A glutamate on one strand of the target brought a negative charge to an otherwise largely hydrophobic stretch of the site, with an arginine and a lysine farther along. The target was UPF0102 protein A3I58_02750 from unclassified Candidatus Peregrinibacteria, possibly a single domain of it, and the binder was a nanobody. All structures and effects came from comparing computer predictions of the interface, and none was measured.

Target sequence: MDKIKIGKIGESHAEQFLSSQSYEIIAKNFYCRYGEIDLIAVDFLNSRELVFVEVKTRTGDEFGEPEESVHYKKRQHILKTALHFMNISMKKAPRSWRVDVIAVKLDSQNRLKEIRHLKNIFNGN

Starting nanobody: QVQLQESGGGLVQAGGSLRLSCAASERVFRYKAAGWFRQAPGREREFLAQITSSGGRTYYAESVKDRTTISRDNAKNTVYLEMNNLNADDTGIYFCAAGILGRYGDPDEYDYWGQGTQVTVSS

Computed backbone of the complex, before any changes:
């Protein structure tokens, strides 16, 4: 299966999930010279935070790194990209912001099997 | 940084309509909720309407919701306010505001403000 197509299916599920949880999606596939972020949202459900979302999509029982794990190098790219977004779009840094992972598992027919929302993955680790 | 400029103010007859525009200087405006506020002389700034960054949801102050419409065109980096059936109490300076975390009713949630446009309602 084309990994790009699977990734887009996963991002669509993540977007629908966040919208159903009273998040406002404000950007998709934000790019800059430091990297990219799959979704940017505001969490109006709980915390009124700016949330940068990495979407990880898998089919079946694919072998790979744990969904909640983000390697330090990719962590730096996400952080630089998030900071760039805030710098170009806000007068000053928000009091609170976070990075989340949404893990999407698809079955062999690319139907949604499971969604996990892993909040604040860069906090204290 | 985003600069906001309101237009469309001026003198309006009672019973008439108001059509305001707010043009943003930068495309990053499309990531922001946008709102309209007004301030009459000697009064505190009053929330009128807010629209989400996508334009998917709108919120209105109860006092004006039956005669007010907020809309946006992100391709033009512009937010609009239309208000009908104006009266003398609608006289004031109308401000456009924007912010990523903006939620209606709280001006402190909006980072960027226009200079305002005067609307005067005469009988």
């Amino acid at each position: 299966m084309d990994k790009i197509k699977i990734g887009k299916i996963g991002e669509s599920h993540a977007e629908q999930f966040l919208s159903s949880q009273s998040y406002e999606i404000i950007a998709k596939n934000f790019y800059c010279r430091y990297g990219e972020i799959d979704l940017i949202a505001v969490d109006f459900l709980n915390s009124r935070e700016l949330v940068f979302v990495e979407v990880k999509t898998r089919t079946g029982d694919e072998f790979g790194e744990p969904e909640e794990s983000v390697h330090y190098k990719k962590r730096q790219h996400i952080l630089k990209t998030a900071l760039h977004f805030m710098n170009i779009s806000m007068k000053k840094a928000p009091r609170s912001w976070r990075v989340d992972v949404i893990a999407v598992k698809l079955d062999s027919q690319n139907r949604l099997k499971e969604i996990r929302h892993l909040k604040n993955i860069f906090n204290g680790n | 940084q985003v600069q906001l400029q309101e237009s469309g103010g001026g003198l309006v007859q009672a019973g008439g309509s108001l059509r305001l525009s707010c043009a943003a200087s930068e495309r990053v405006f499309r990531y922001k909720a946008a709102g309209w506020f007004r301030q009459a002389p000697g009064r505190e700034r009053e929330f009128l309407a807010q629209i989400t960054s996508s334009g998917g949801r709108t919120y209105y102050a109860e006092s004006v919701k039956d005669r007010t419409t907020i809309s946006r065109d992100n391709a033009k980096n512009t937010v609009y306010l239309e208000m009908n059936n104006l009266n003398a109490d609608d006289t004031g300076i109308y401000f456009c505001a924007a912010g990523i975390l903006g939620r209606y009713g709280d001006p402190d949630e909006y980072d960027y403000w226009g200079q305002g446009t005067q609307v005067t309602v005469s009988s």

Residues were numbered sequentially along each chain, not by an antibody scheme. Every replacement was made in the binder's best design so far, called the reference, which at first was the starting nanobody.

## Design 1: positions 31 and 52

Tyrosine 31 to arginine was paired with threonine 52 to isoleucine. In CDR1, Tyr31 had rested against target Ile26, Ala27, Phe30 and Phe85, while Thr52 in CDR2 had met target Glu24. The calculation strongly disfavored the pair and found no reliable binding arrangement. A charge on the hydrophobic patch or extra bulk beside Glu24 could have been responsible.

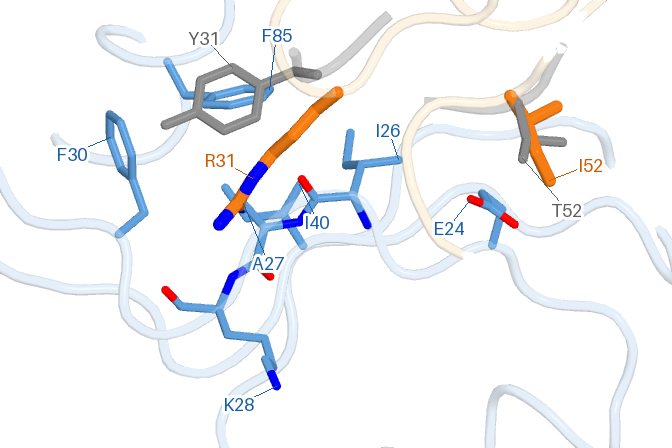
Tyrosine 31 to arginine and threonine 52 to isoleucine, laid onto the reference pose near target Glu24, Phe30 and Phe85, with old side chains gray, new ones orange and target residues blue. Throughout, dashed lines are the polar contacts of just the one model drawn; the text goes by what most predictions agree on, which may be fewer bonds.

## Design 2: position 28

The replacement was valine 28 to threonine, at a CDR1 position with no lasting target contact. It was expected to help, and this design became the reference. Thr28 settled against Ile88 on a target helix, and the backbone of binder Asp111 gained a hydrogen bond to target Lys91. Threonine's hydroxyl may have suited a partly exposed spot.

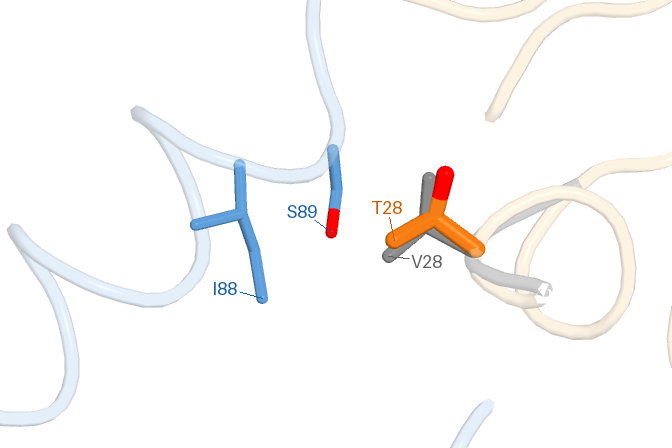
Valine 28 to threonine, with target Ile88 and Ser89.

## Design 3: positions 102 and 103

In CDR3, glycine 102 to tyrosine came with arginine 103 to alanine. Gly102 had only grazed target Phe44, and Arg103 had leaned on it. The result was more likely to bind, by the model, and both replacements were carried forward. Tyr102 covered Phe44, hydrogen-bonded to target Glu24 and bonded through its backbone to target Arg48, which Ala103 merely brushed. Tyrosine's ring and hydroxyl plausibly suited these neighbors, although its effect was not isolated.

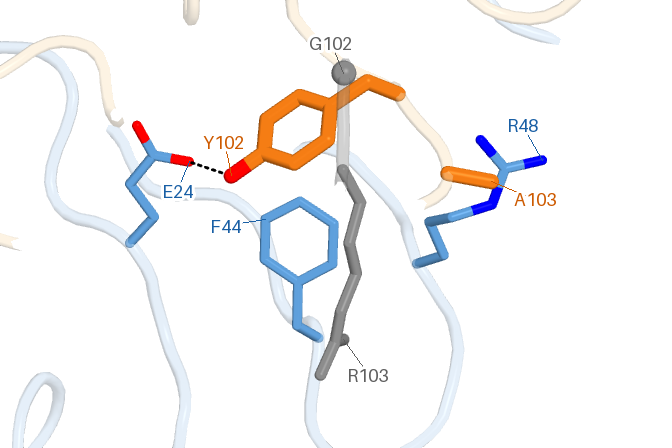
Glycine 102 to tyrosine and arginine 103 to alanine, with target Glu24, Phe44 and Arg48.

## Design 4: positions 31 and 111

This design combined tyrosine 31 to serine with aspartate 111 to histidine. Tyr31 had covered target Ala27, Phe30 and Phe85, and Asp111 in CDR3 had lain against target Lys91 with a backbone hydrogen bond. The pair was expected to hurt badly, and no dependable complex emerged. Losing either the ring or the negative charge near Lys91 might have mattered.

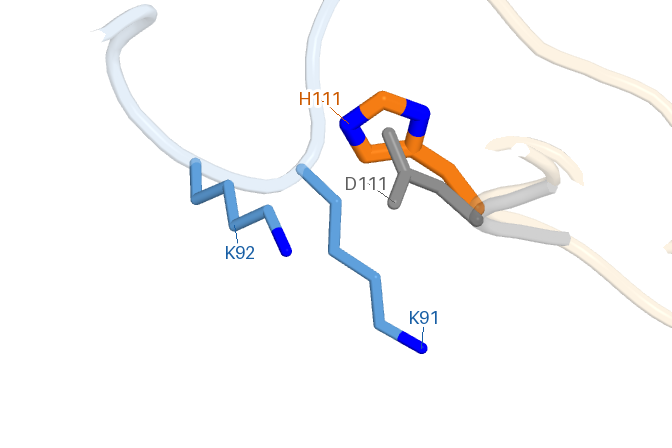
Aspartate 111 to histidine, laid onto the reference pose beside target Lys91 and Lys92.

## Design 5: positions 31, 102, 109 and 111

The replacements were tyrosine 31 to arginine, tyrosine 102 to tryptophan, glutamate 109 to tyrosine and aspartate 111 to serine. On the target, Tyr31 had met the Phe30 patch, Tyr102 had reached Glu24, Phe44 and Arg48, Glu109 had formed a salt bridge with Arg48, and Asp111 had touched Lys91. Binding was far less likely, by the model, with the placement uncertain. Removing acids from a basic region was one of several possible causes.

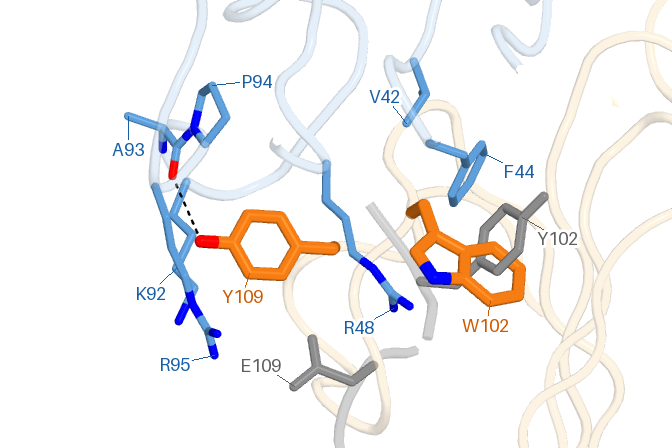
Tyrosine 102 to tryptophan and glutamate 109 to tyrosine, with target Val42, Phe44, Arg48 and Pro94.

## Design 6: position 57

Arginine 57 to valine changed a CDR2 residue that had lightly brushed target Ser19, Tyr23 and Glu24. The calculation disfavored it. Val57 made no persistent target contact, while binder Asp111 gained a hydrogen bond to the backbone of target Lys91. These contacts explained little, though a positive charge near Glu24 may have been useful.

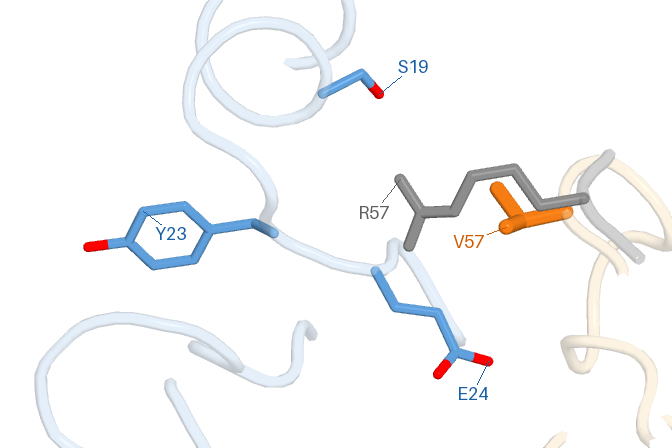
Arginine 57 to valine, with target Ser19, Tyr23 and Glu24.

## Design 7: positions 53 and 103

Serine 53 to isoleucine accompanied alanine 103 to leucine. Ser53 in CDR2 had hydrogen-bonded to target Glu24 through both side chain and backbone and had touched target Ile26, whereas Ala103 had skimmed target Arg48. The model judged this design much less likely to bind and could not place it reliably. Isoleucine may have crowded the target strand, but leucine could also have contributed.

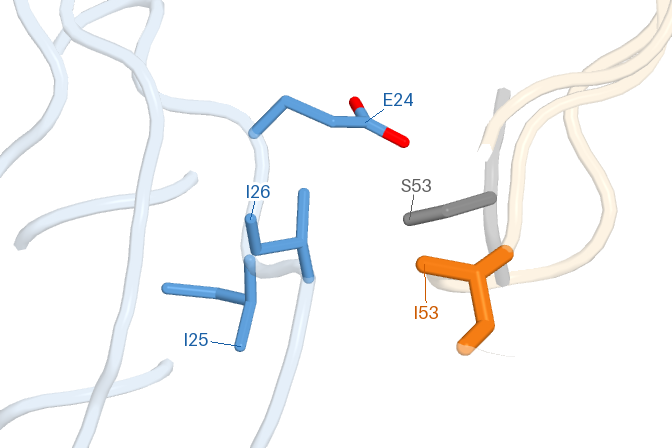
Serine 53 to isoleucine, with target Glu24, Ile25 and Ile26.

## Design 8: position 32

Lysine 32 to glutamine altered the CDR1 residue that had hydrogen-bonded to the backbone of target Ser89. The calculation showed no real preference, so the reference stood. Gln32 made the same bond, suggesting that a hydrogen-bond donor sufficed without a charge.

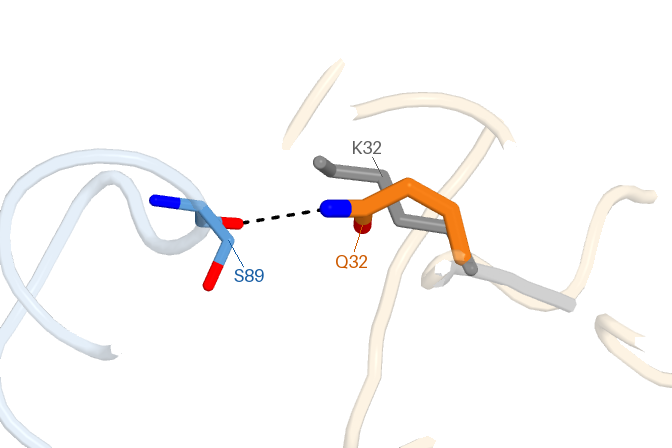
Lysine 32 to glutamine, with target Ser89.

## Design 9: positions 31, 53, 101 and 102

Here the replacements were tyrosine 31 to tryptophan, serine 53 to tyrosine, leucine 101 to phenylalanine and tyrosine 102 to aspartate. Tyr31 had occupied the target's Phe30 patch, Ser53 and Tyr102 had bonded to its Glu24, and Leu101 in CDR3 had nestled among its Val42, Glu49, Leu50 and Met90. The set was strongly disfavored by the calculation, which gave no trustworthy arrangement. The larger rings may not have fitted, and Asp102 could have repelled Glu24.

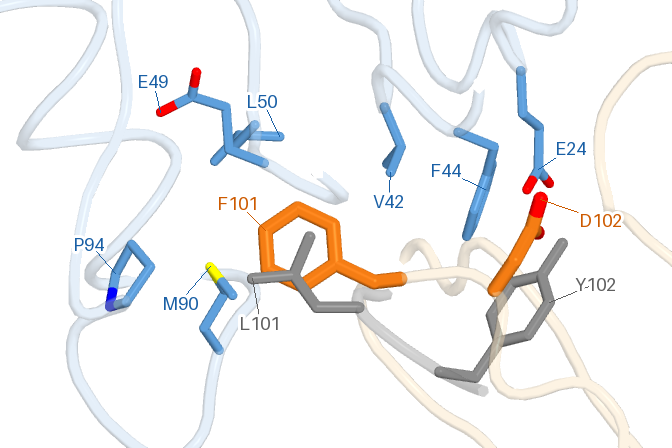
Leucine 101 to phenylalanine and tyrosine 102 to aspartate, laid onto the reference pose near target Glu24, Val42, Phe44 and Leu50.

## Design 10: position 30

Arginine 30 to threonine shortened a CDR1 side chain that had just reached target Ile26. It was expected to make little difference and was not kept. Thr30 grazed Ile26 too, while binder Ser53 lost its packing there. Position 30 appeared peripheral.

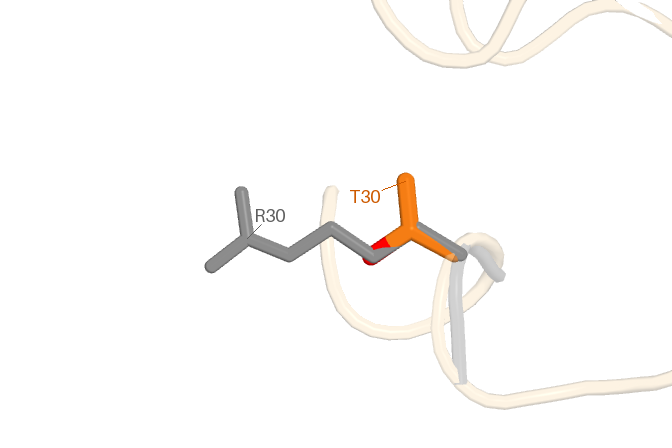
Arginine 30 to threonine, with no target residue near enough to draw.

## Design 11: positions 31, 52, 100 and 112

This design joined tyrosine 31 to lysine, threonine 52 to lysine, isoleucine 100 to arginine and tyrosine 112 to asparagine. Tyr31 and Thr52 had met target Phe30 and Glu24, respectively. In CDR3, Ile100 had sat among target Ile26, Phe85, Ser89 and Met90, and Tyr112 had lain against target Lys91 and bonded to its backbone. A large loss in binding was predicted, with no convincing complex. Charges on the hydrophobic surface were a likely, unproven cause.

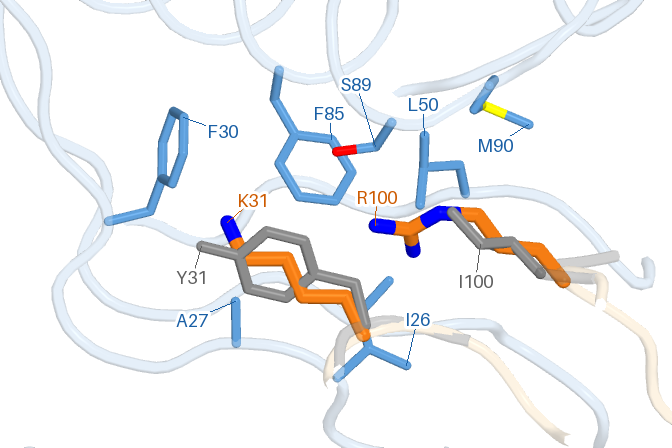
Isoleucine 100 to arginine and tyrosine 31 to lysine, laid onto the reference pose near target Ile26, Phe30, Phe85 and Met90.

## Design 12: positions 52 and 100 to 102

Threonine 52 to isoleucine was combined with isoleucine 100 to threonine, leucine 101 to methionine and tyrosine 102 to lysine. Thr52 had touched target Glu24, and the CDR3 residues had spanned target Phe85, Met90, Leu50, Val42 and Phe44. Together the replacements were expected to hurt severely, leaving the binder's position unresolved. Poorer hydrophobic packing was plausible, but Ile52 was also shared with design 1.

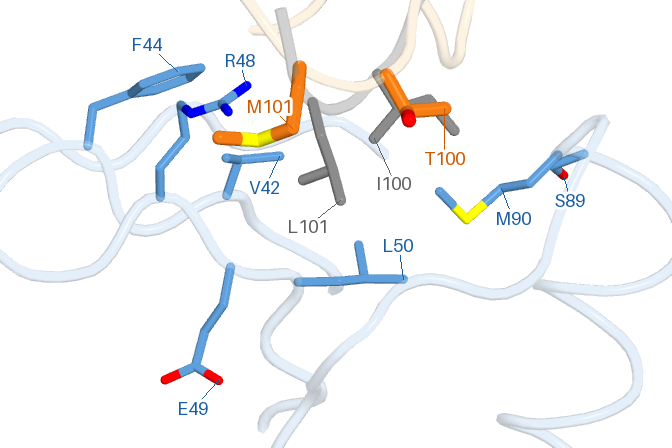
Leucine 101 to methionine and isoleucine 100 to threonine, laid onto the reference pose near target Val42, Leu50, Ser89 and Met90.

## Design 13: position 52

Threonine 52 to isoleucine was made alone, at the residue resting on target Glu24. By the model, binding became far less likely, and no reliable placement remained. A larger side chain without a hydroxyl probably fitted poorly against the carboxylate. This replacement could have accounted for designs 1 and 12, which therefore said little about their other replacements.

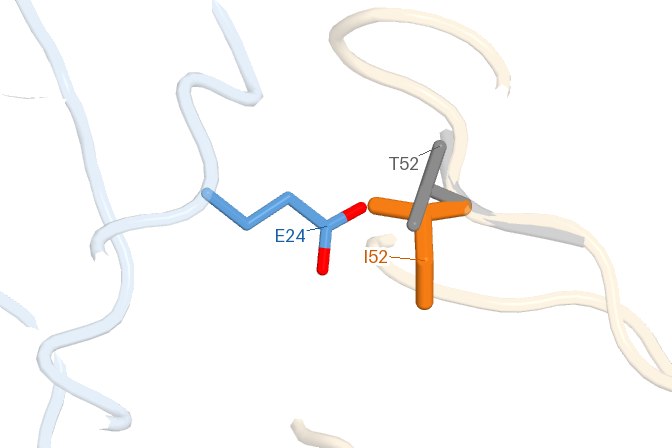
Threonine 52 to isoleucine, laid onto the reference pose beside target Glu24.

## Design 14: positions 28 and 53

Threonine 28 to isoleucine came with serine 53 to arginine. Thr28 had touched target Ile88, and Ser53 had bonded to target Glu24 beside Ile26. The pair was expected to hurt. Ile28 had no stable contact, and Arg53 only brushed Glu24 and Ile26. Binder Arg57 gained contacts with target Ser19 and Ser22, and Tyr102 with target Leu50, but backbone hydrogen bonds involving target Arg48 and Lys91 disappeared. The long arginine may have shifted the binder.

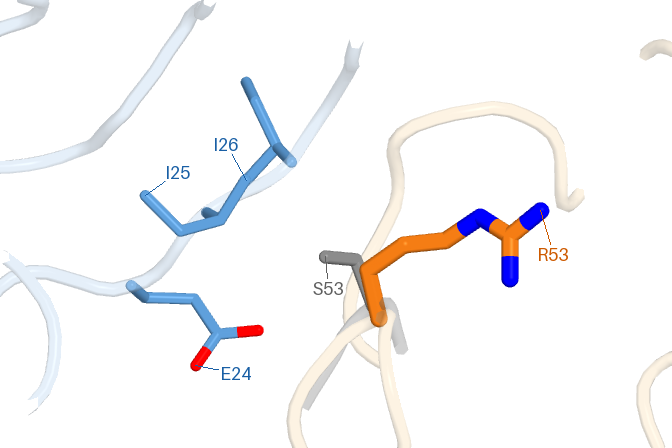
Serine 53 to arginine, with target Glu24, Ile25 and Ile26.

## Design 15: position 33

Alanine 33 to leucine enlarged a CDR1 residue that had made only faint contact with target Glu24. The calculation weighed heavily against it and produced no credible complex. Leucine probably lacked room, either against the target or among the binder's own loops.

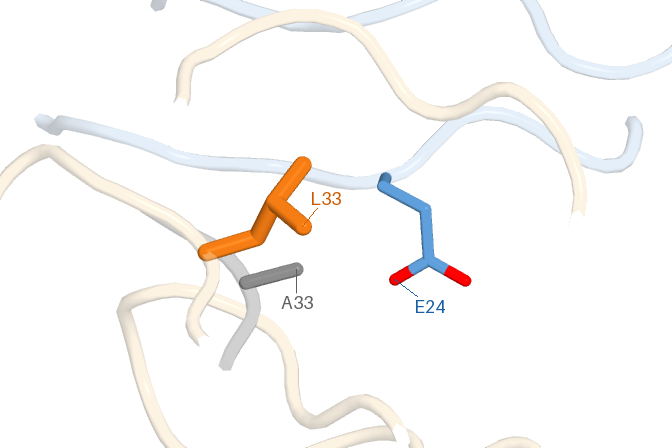
Alanine 33 to leucine, with target Glu24.

## Design 16: positions 32, 53, 103 and 104

The replacements were lysine 32 to glutamine, serine 53 to alanine, alanine 103 to arginine and tyrosine 104 to leucine. Lys32 had bonded to target Ser89, Ser53 had met target Glu24 and Ile26, Ala103 had grazed target Arg48, and Tyr104 had lacked a regular partner. The calculation favored the set, which became the reference.

Gln32 kept its bond, Ala53 retained only the Ile26 contact, and Leu104 stayed clear of the target. The restored Arg103 lay near the like-charged Arg48, to which binder Tyr102 lost its backbone bond. These contacts did not explain the gain, and no single replacement could be credited.

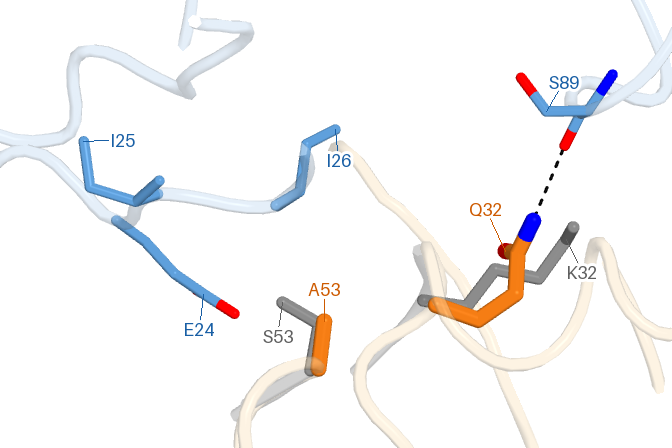
Serine 53 to alanine and lysine 32 to glutamine, with target Glu24, Ile26 and Ser89.

## Design 17: position 103

Arginine 103 to glycine removed the positive charge that had sat near target Arg48. The design was less likely to bind, by the model. Gly103 skimmed Arg48, binder Thr52 and Ser54 gained hydrogen bonds to target Glu24, and Tyr102 regained its bond to Arg48. However, binder Leu101 lost its packing with target Val42 and Leu50 and its backbone bond to Arg48. In this setting, glycine may have loosened the loop that positioned Leu101.

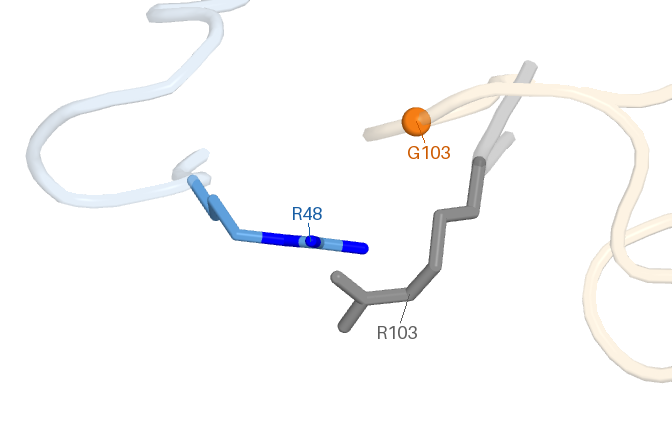
Arginine 103 to glycine, with target Arg48.

## Design 18: positions 100, 102, 109 and 112

CDR3 received isoleucine 100 to valine, tyrosine 102 to phenylalanine, glutamate 109 to proline and tyrosine 112 to aspartate. On the target, Ile100 had touched Ile26, Phe85 and Ser89, Tyr102 had bonded to Glu24 and covered Phe44, Glu109 had paired with Arg48, and Tyr112 had held Lys91. The combination was expected to hurt greatly.

Val100 reached only Ser89 and Met90, Phe102 packed without a hydrogen bond, and Pro109 had no lasting contact. Binder Leu101 also lost its bond to Arg48. A new salt bridge from Asp112 to Lys91, with added contacts from binder Tyr31 and Thr52, apparently could not compensate.

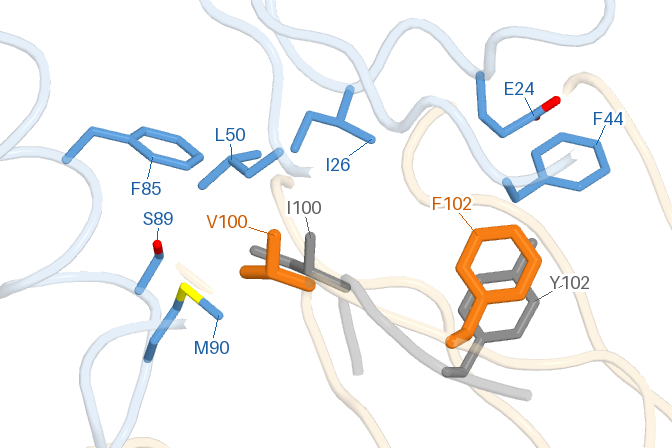
Isoleucine 100 to valine and tyrosine 102 to phenylalanine, with target Glu24, Ile26, Phe44 and Phe85.

## What the predictions favored

Design 16 was the best overall, with a confidently modelled interface, and was predicted to be far more likely to bind than the start. It carried Thr28, Gln32, Ala53, Tyr102 and Leu104 as its net changes.

Final nanobody: QVQLQESGGGLVQAGGSLRLSCAASERTFRYQAAGWFRQAPGREREFLAQITASGGRTYYAESVKDRTTISRDNAKNTVYLEMNNLNADDTGIYFCAAGILYRLGDPDEYDYWGQGTQVTVSS

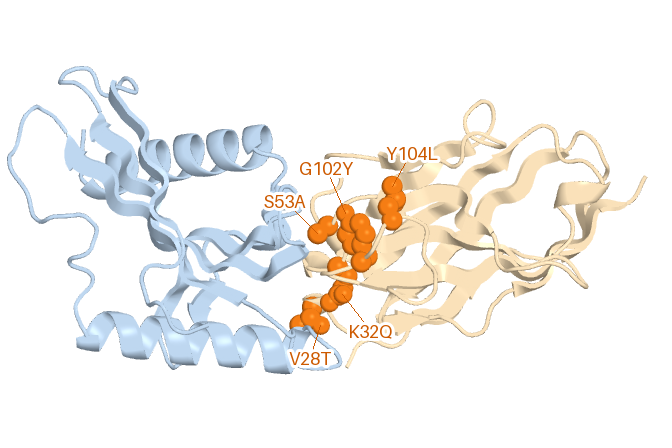
The whole final complex, with the target pale blue, the binder pale orange and side chains that differ from the start as orange spheres.

The predictions favored a hydrophobic center, with binder Tyr31 on target Ala27, Phe30 and Phe85, Ile100 on Ile26 and Phe85, and Leu101 on Val42, Leu50 and Met90. Every design that changed these binder positions fared much worse, though none changed one alone. Around this center, the preferred binder had a tyrosine at 102 linking target Phe44 and Glu24, a threonine at 28 against Ile88, and a hydrogen-bond donor at 32 for Ser89. Binder Glu109 paired with target Arg48, while Asp111 and Tyr112 held Lys91.

Near target Glu24, the predictions favored compact residues, namely binder Ala33, Thr52 and Ala53. The clearest things to avoid were leucine at 33 and isoleucine at 52, followed by valine at 57 and glycine at 103, each disfavored on its own. Added hydrogen bonds or salt bridges did not rescue designs that gave up central hydrophobic packing.